# Editing a minibinder against an ErfK/YbiS/YcfS/YnhG family protein from Kutzneria sp.

Target sequence: MLLPDRPNSSTGWLAVDDRVTTAHTPYVITVDRATFTLTLLRDGAQVGRWTVGVGKLAAQGGKPESITPVGRTFVLGDVLEAHPTYSPVILPLGVHSNVFSSYGGGPGEVGVHSWPTSTVYGQNSSDGCIRVPLDALQVLSTTVPLGTAVLIT

Starting binder: QSRDYLIDLEAEKLPNGTYLVRASLRRLDTGEEKDIYMKFAEPPGDDAEEAVLDDARFLARMFADFGFQ

Folding the sequences together gives this model.
Amino acid sequence: MLLPDRPNSSTGWLAVDDRVTTAHTPYVITVDRATFTLTLLRDGAQVGRWTVGVGKLAAQGGKPESITPVGRTFVLGDVLEAHPTYSPVILPLGVHSNVFSSYGGGPGEVGVHSWPTSTVYGQNSSDGCIRVPLDALQVLSTTVPLGTAVLIT
Amino acid sequence: QSRDYLIDLEAEKLPNGTYLVRASLRRLDTGEEKDIYMKFAEPPGDDAEEAVLDDARFLARMFADFGFQ
Repeated sequence: MLLPDRPNSSTGWLAVDDRVTTAHTPYVITVDRATFTLTLLRDGAQVGRWTVGVGKLAAQGGKPESITPVGRTFVLGDVLEAHPTYSPVILPLGVHSNVFSSYGGGPGEVGVHSWPTSTVYGQNSSDGCIRVPLDALQVLSTTVPLGTAVLIT
Repeated sequence: QSRDYLIDLEAEKLPNGTYLVRASLRRLDTGEEKDIYMKFAEPPGDDAEEAVLDDARFLARMFADFGFQ
């Protein structure tokens, strides 16, 4: 017997943005800017949670382009330098998403990466990127498929 | 005036369907070089490699000009 209260099977989980090419992934990343919290969900259940840094606000001397945008985006890929100076890997978020471009993001790309000092976490400290502890970055970069949704509030 | 870079890209589709792009950046005023390695999921459509190279060129230039901060 099917449960009658199941929402339409048009399936928010399967109705991905046209920018996401991967099929179904059980993972979603959420970022709550007000609480400085990044949460990794698998099939809707929390499997990781970390305190993070996000972009500066005007009250912290930030420019408009240093605000971490709200909206739905995705992990576009990963970037490795031969000789990294602050993060072993960077996870850029979608650059061609109308979500970010319409929010008025600056010329820069928003990404997820670690930072050498822990004083940036729990603060509006970056120029727009989401700065995560190294252990969080290791989990994210080895666990989530490229194309995983990132929901920023 | 922004810095100018020569960007050379080489793409390889891996067995698992992801694209690996090697970007070699050469700063024109100093000759300084650096290498970046990028991975992308296969995008939809018939010209997947072209779309990947467009994204890679954009990211390489963004990284060279501004970094990720």

All structures and binding outcomes here come from prediction rather than measurement.

## Tyrosine in place of Pro43

Should this edit to a binder loop count as a downgrade from the starting design?

Yes, a predicted downgrade. Pro43 makes no lasting target contact, yet the tyrosine variant cannot be placed reliably. Lost contacts do not explain this result.

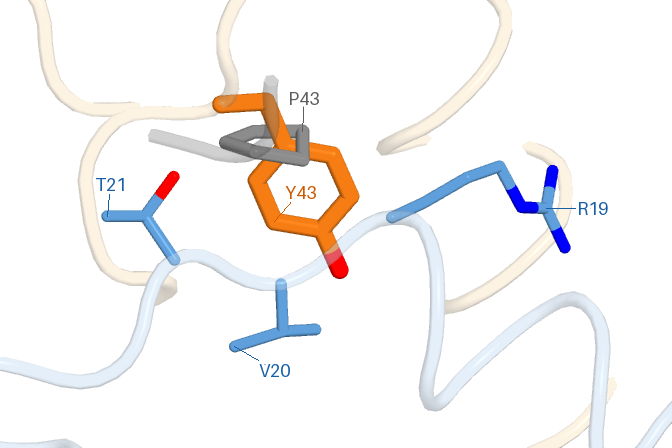
Tyrosine in place of Pro43 near target Arg19, Val20 and Thr21, with the old side chain gray, the new one orange and target residues blue. Here and below, any dashes link polar atoms that lie close in one sampled model; the discussion ignores those that don't recur across predictions.

## Tyrosine in place of Phe63

What happens to binding with this edit to the binder's helix?

Predicted binding stays about level. Both rings rest against target Glu81, and tyrosine's hydroxyl allows a hydrogen bond to it. The bond may merely repay the cost of taking these polar groups out of water.

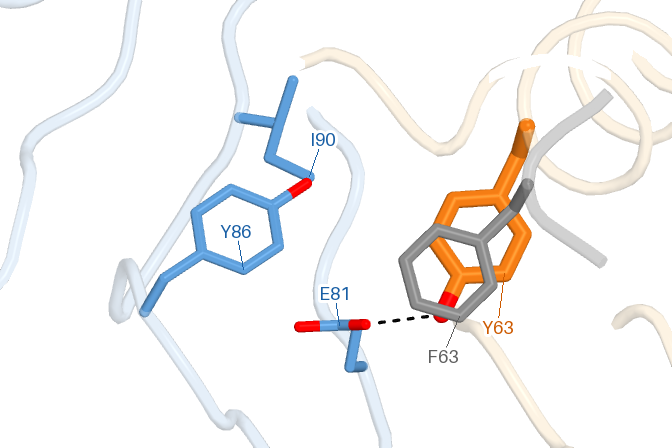
Tyrosine in place of Phe63, with target Glu81, Tyr86 and Ile90.

## Valine in place of Ala41, histidine in place of Leu59

How does affinity respond to these binder edits?

Predicted affinity falls, and no dependable pose emerges. Ala41, in a loop, only grazes the target, while helix residue Leu59 packs against target Leu76, Pro92 and Glu109. Polar histidine may suit that partly greasy patch poorly, but either edit could be responsible.

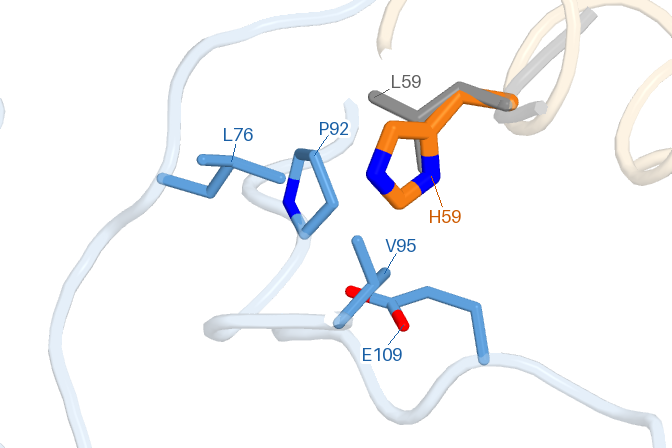
Histidine in place of Leu59, overlaid on the earlier pose, with target Leu76, Pro92, Val95 and Glu109.

## Alanine in place of Pro44

Is binding lost with this binder loop edit?

No, it is predicted to be preserved. Proline brushes target Asp18 and alanine brushes target Arg19 and Val20, so little seems at stake.

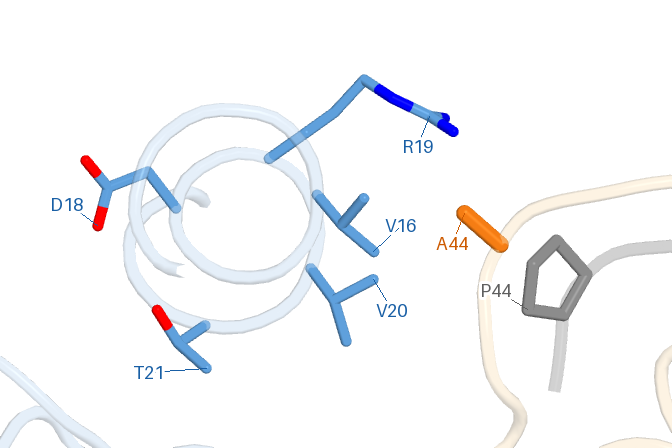
Alanine in place of Pro44, with target Val16 and Asp18 through Thr21.

## Tyrosine in place of Met38, threonine in place of Ala41

Is this variant a tighter or a looser binder than the best design so far?

Far looser, by prediction, with no trustworthy pose. Met38, on the binder's third strand, packs against target Val79. A rigid ring may not fit where flexible methionine does, though the threonine could also contribute.

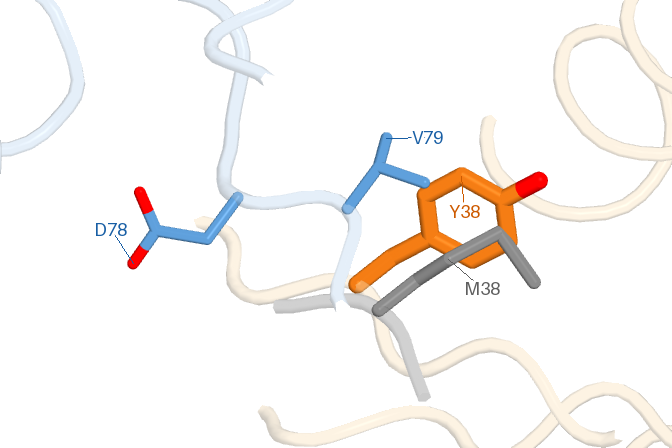
Tyrosine in place of Met38, with target Asp78 and Val79.

## Glutamate in place of Asp55

Does this helix edit make the binder worse?

No, it is predicted to bind better, and the edit is kept. Aspartate hardly reaches target Leu76 and His96. Glutamate, one carbon longer, forms a salt bridge with target Arg6 and packs against target Trp13 and Leu76, which apparently outweighs the like charge of nearby target Glu109.

The pose also shifts. Binder Phe40 and Pro43 gain contact with target Trp13, while binder Leu59 leaves target Leu76.

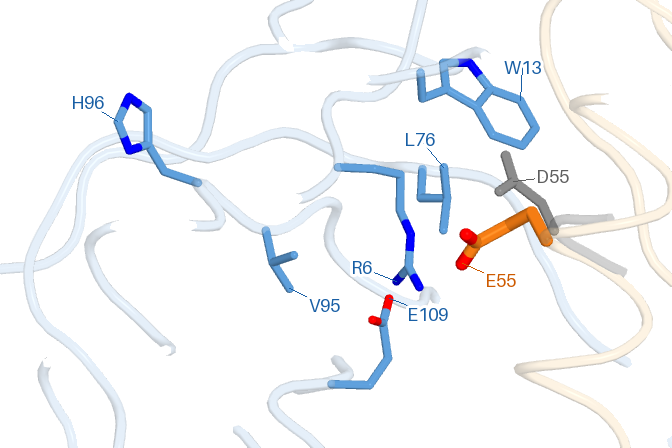
Glutamate in place of Asp55, with target Arg6, Trp13, Leu76 and Glu109.

## Tryptophan in place of Met38, threonine in place of Pro44

Are these binder edits a downgrade from the best design so far?

Yes, a large predicted downgrade, leaving the pose uncertain. Pro44 only skims the target, whereas Met38 sits against target Val79. Crowding by the bulky ring is a plausible cause, though neither edit is tested alone.

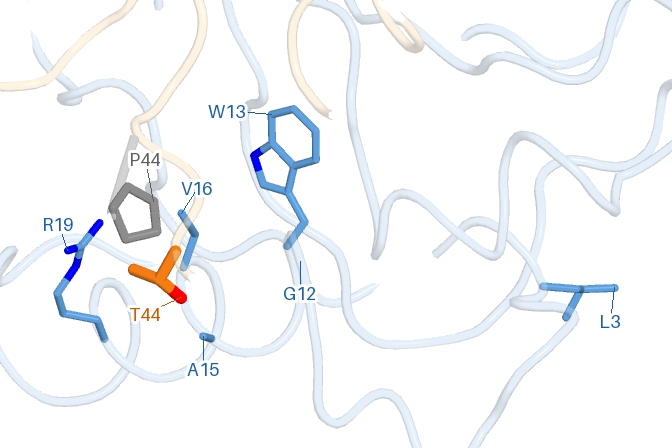
Threonine in place of Pro44, with target Gly12, Trp13, Ala15 and Val16.

## Leucine in place of Pro43, lysine in place of Phe63

What do these binder edits do to binding?

Predicted binding stays put. Lysine retains the packing against target Glu81 and Ile90 and adds a salt bridge to Glu81. However, the pose shifts, and binder positions 40, 43, 52 and 55 all lose target Trp13. Gain and loss may cancel.

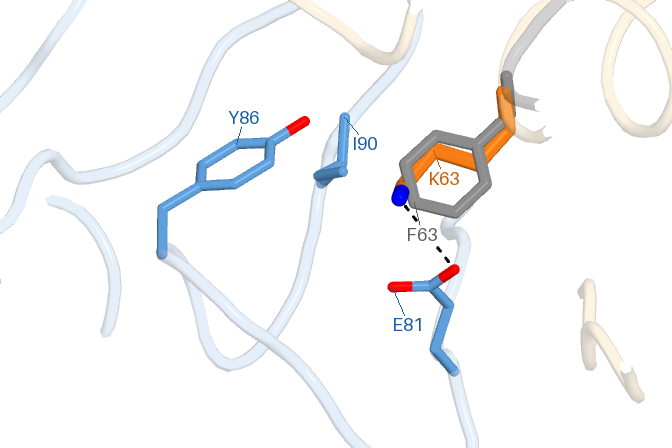
Lysine in place of Phe63, with target Glu81, Tyr86 and Ile90.

## Arginine in place of Phe66

How does affinity change with this edit to the binder's helix?

Predicted affinity rises, and the edit is carried forward. Phenylalanine grazes target Pro107, and arginine has no regular partner. Binder Phe63 gains packing against target Val79, but the contacts offer no clear explanation.

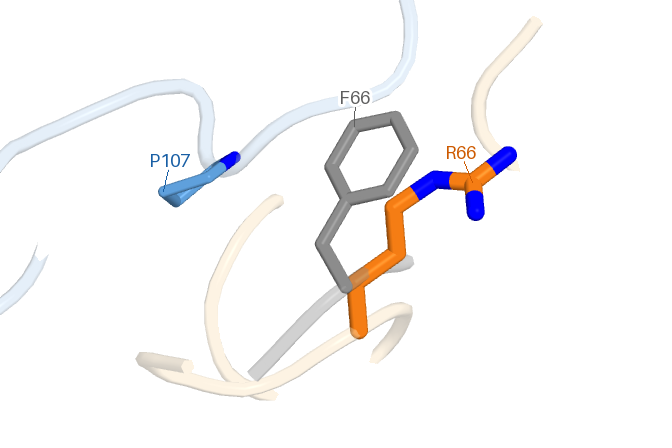
Arginine in place of Phe66, with target Pro107.

## Glutamate in place of Thr18, asparagine in place of Pro44, tryptophan in place of Gln69

Do these binder edits cost any binding?

No, predicted binding is roughly preserved. In a shifted pose, Glu18 on the second strand reaches target Leu146, and Asn44 makes a backbone hydrogen bond with target Gly12. At the binder's tail, tryptophan trades glutamine's hydrogen bonds to target Asp127 and Arg131 for packing against target Val79, Tyr86 and Ile90. Binder Phe68 loses the last two, so the contacts seem mostly redistributed.

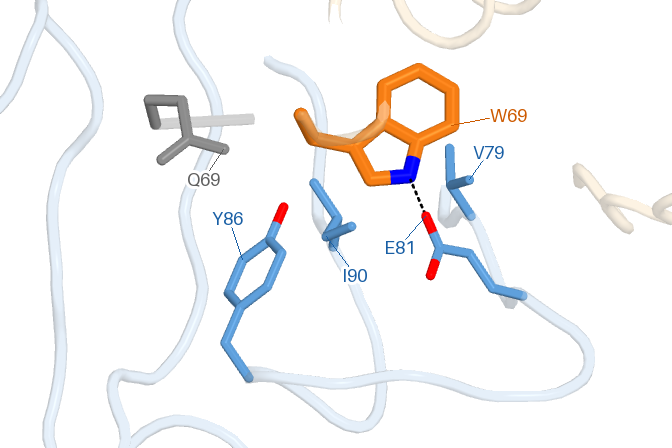
Tryptophan in place of Gln69, with the old binder overlaid on the new pose, near target Val79, Glu81, Tyr86 and Ile90.

## Valine in place of Tyr37, tyrosine in place of Met38, valine in place of Ala51

Does this binder hold the target more tightly or more loosely?

Much more loosely, in the prediction, and without a reliable pose. Beforehand, Tyr37 pairs its backbone with target Leu80 and packs against target Ala82, while helix residue Ala51 hydrogen-bonds through its backbone to target Trp13. An aromatic at binder position 38 again accompanies a steep drop, which is suggestive without isolating the cause.

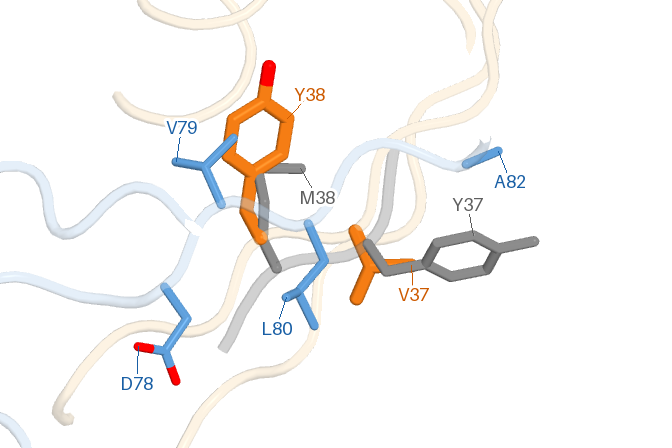
Valine in place of Tyr37 and tyrosine in place of Met38, with target Asp78, Val79, Leu80 and Ala82.

## Aspartate in place of Pro44

Is this loop variant a worse binder than the best design so far?

No, they are predicted to be comparable. A light touch on target Gly12 becomes a backbone hydrogen bond, which seems to add little.

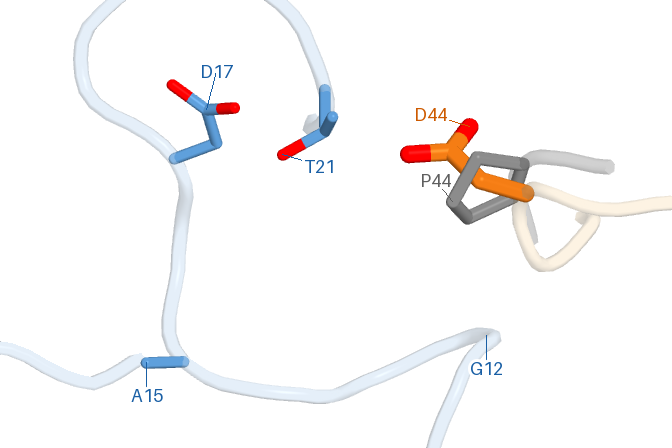
Aspartate in place of Pro44, with target Gly12, Ala15, Asp17 and Thr21.

## Glutamate in place of Asp35

Is this edit to the binder's third strand a step down?

No, essentially a lateral move in predicted binding. Aspartate lightly touches target Ala82, and glutamate hydrogen-bonds to it backbone to backbone, a link that needs no particular side chain.

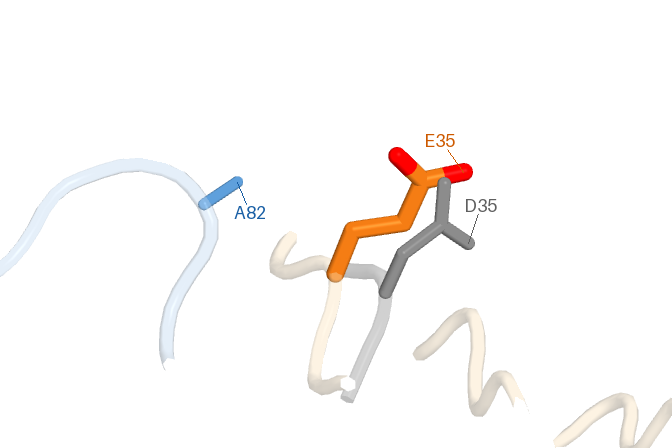
Glutamate in place of Asp35, with target Ala82.

## Glutamine in place of Asp35, glutamate in place of Pro44

Where do these binder edits leave binding?

About where it was, by prediction. Neutral glutamine makes the same backbone bond to target Ala82, suggesting that charge matters little there. Glu44 finds no steady partner.

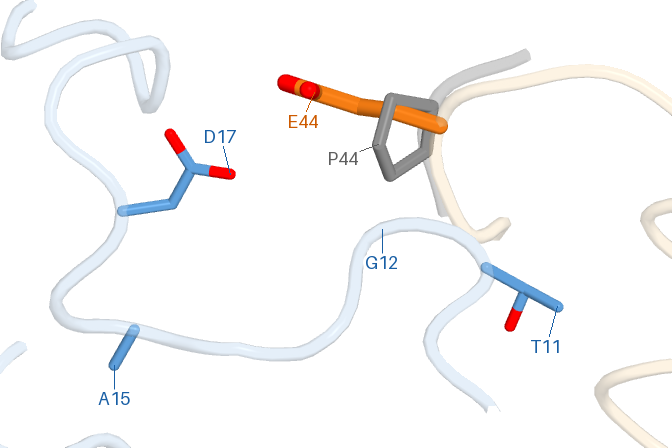
Glutamate in place of Pro44, with target Thr11, Gly12, Ala15 and Asp17.

## Arginine in place of Lys39, leucine in place of Phe40, aspartate in place of Pro44

What becomes of affinity with these binder edits?

Predicted affinity rises, and all three are kept. On the third strand, arginine preserves lysine's backbone bonds to target Asp78 and adds a salt bridge. Leucine gives up phenylalanine's packing against target Trp13 and Leu76, while binder Ala41 gains a backbone bond to Leu76, extending the strand pairing. Asp44 makes no lasting contact and changes little alone, so the strand edits probably matter most.

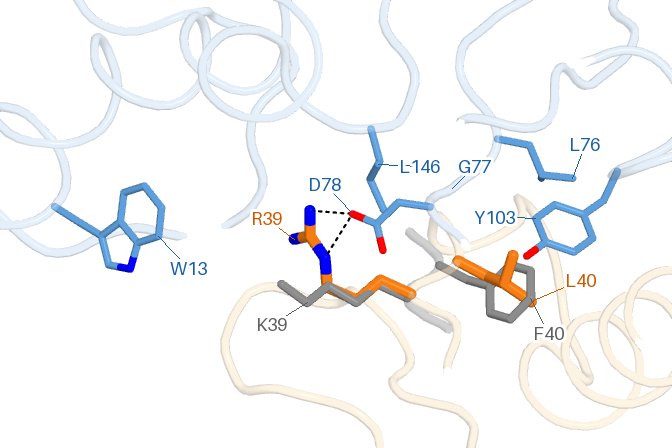
Arginine in place of Lys39 and leucine in place of Phe40, with target Trp13, Leu76, Asp78 and Leu146.

## Valine in place of Ala51, threonine in place of Phe63

Is binding lost with these edits to the binder's helix?

No, a gain is predicted, and both are kept. Valine packs against target Tyr103, where alanine has no steady contact. The smaller threonine still touches target Val79 and Glu81 but releases target Tyr86 and Ile90, and binder Lys34 loses its salt bridge to Glu81. The new hydrophobic contact may outweigh these losses, though the two effects cannot be separated.

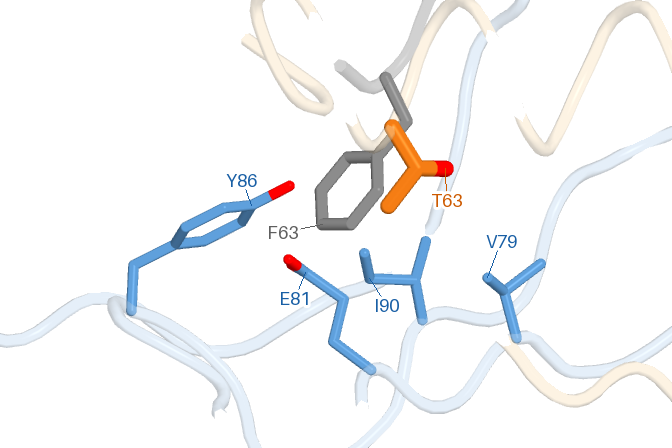
Threonine in place of Phe63, with target Val79, Glu81, Tyr86 and Ile90.

## Proline in place of Asp46

Does this binder loop edit tighten or loosen binding?

Neither, as predicted affinity roughly matches the best design so far. Both residues lack steady target contact.

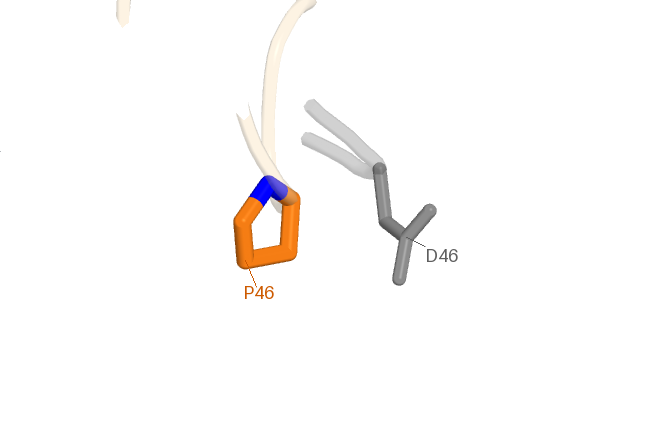
Proline in place of Asp46, with no target residue close enough to draw.

## Proline in place of Glu42, histidine in place of Phe58

Is this binder worse than the best design so far?

No, the predictions are comparable. Loop position 42 grazes target Tyr103 either way. In the helix, histidine swaps packing against target Glu109 for a hydrogen bond to it, apparently an even trade.

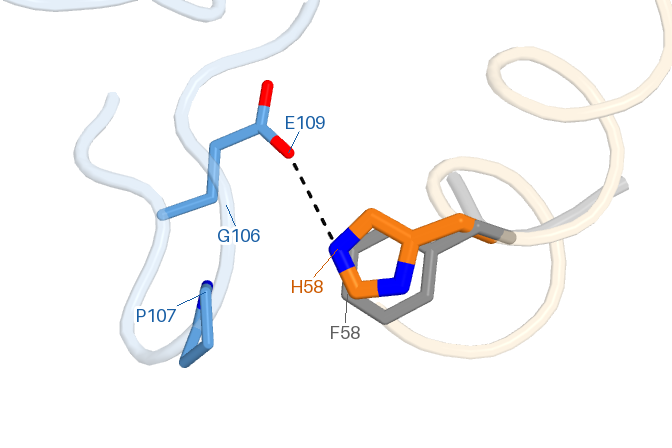
Histidine in place of Phe58, with target Gly106, Pro107 and Glu109.

## What does this target want from a binder?

The best design overall carries Arg39, Leu40, Asp44, Val51, Glu55, Thr63 and Arg66. It is predicted to bind far better than the starting design, with a confidently modelled interface.

Final binder: QSRDYLIDLEAEKLPNGTYLVRASLRRLDTGEEKDIYMRLAEPDGDDAEEVVLDEARFLARMTADRGFQ

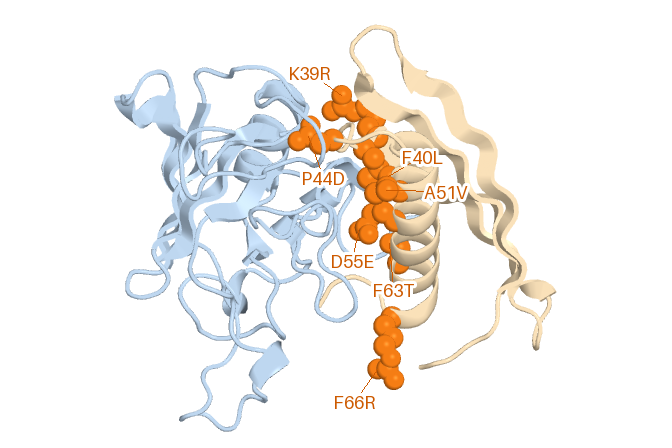
The final complex, with the target pale blue, the binder pale orange and changed side chains as orange spheres.

The predictions favor a binder strand whose backbone at positions 35, 37, 39 and 41 pairs with target Ala82, Leu80, Asp78 and Leu76. Along it, they favor flexible methionine at 38 against target Val79 and arginine at 39 opposite target Asp78.

In the helix, the favored design sets a small hydrophobic residue at 51 and the longer acid at 55 against target Tyr103. Binder Phe58, Leu59 and Met62 cover target Glu109, position 63 accepts varied side chains beside target Glu81, and arginine beats phenylalanine at 66 for unclear reasons. Binder Phe68, never edited, packs among target Ile90, Pro92, Val110 and Cys129, while binder Gln69 bonds to target Asp127 and Arg131.

The predictions argue against tyrosine at binder position 43 and, from combined edits only, against aromatics at 38, histidine at 59 and branched side chains at 41. An extra hydrogen bond alone often brings no predicted gain.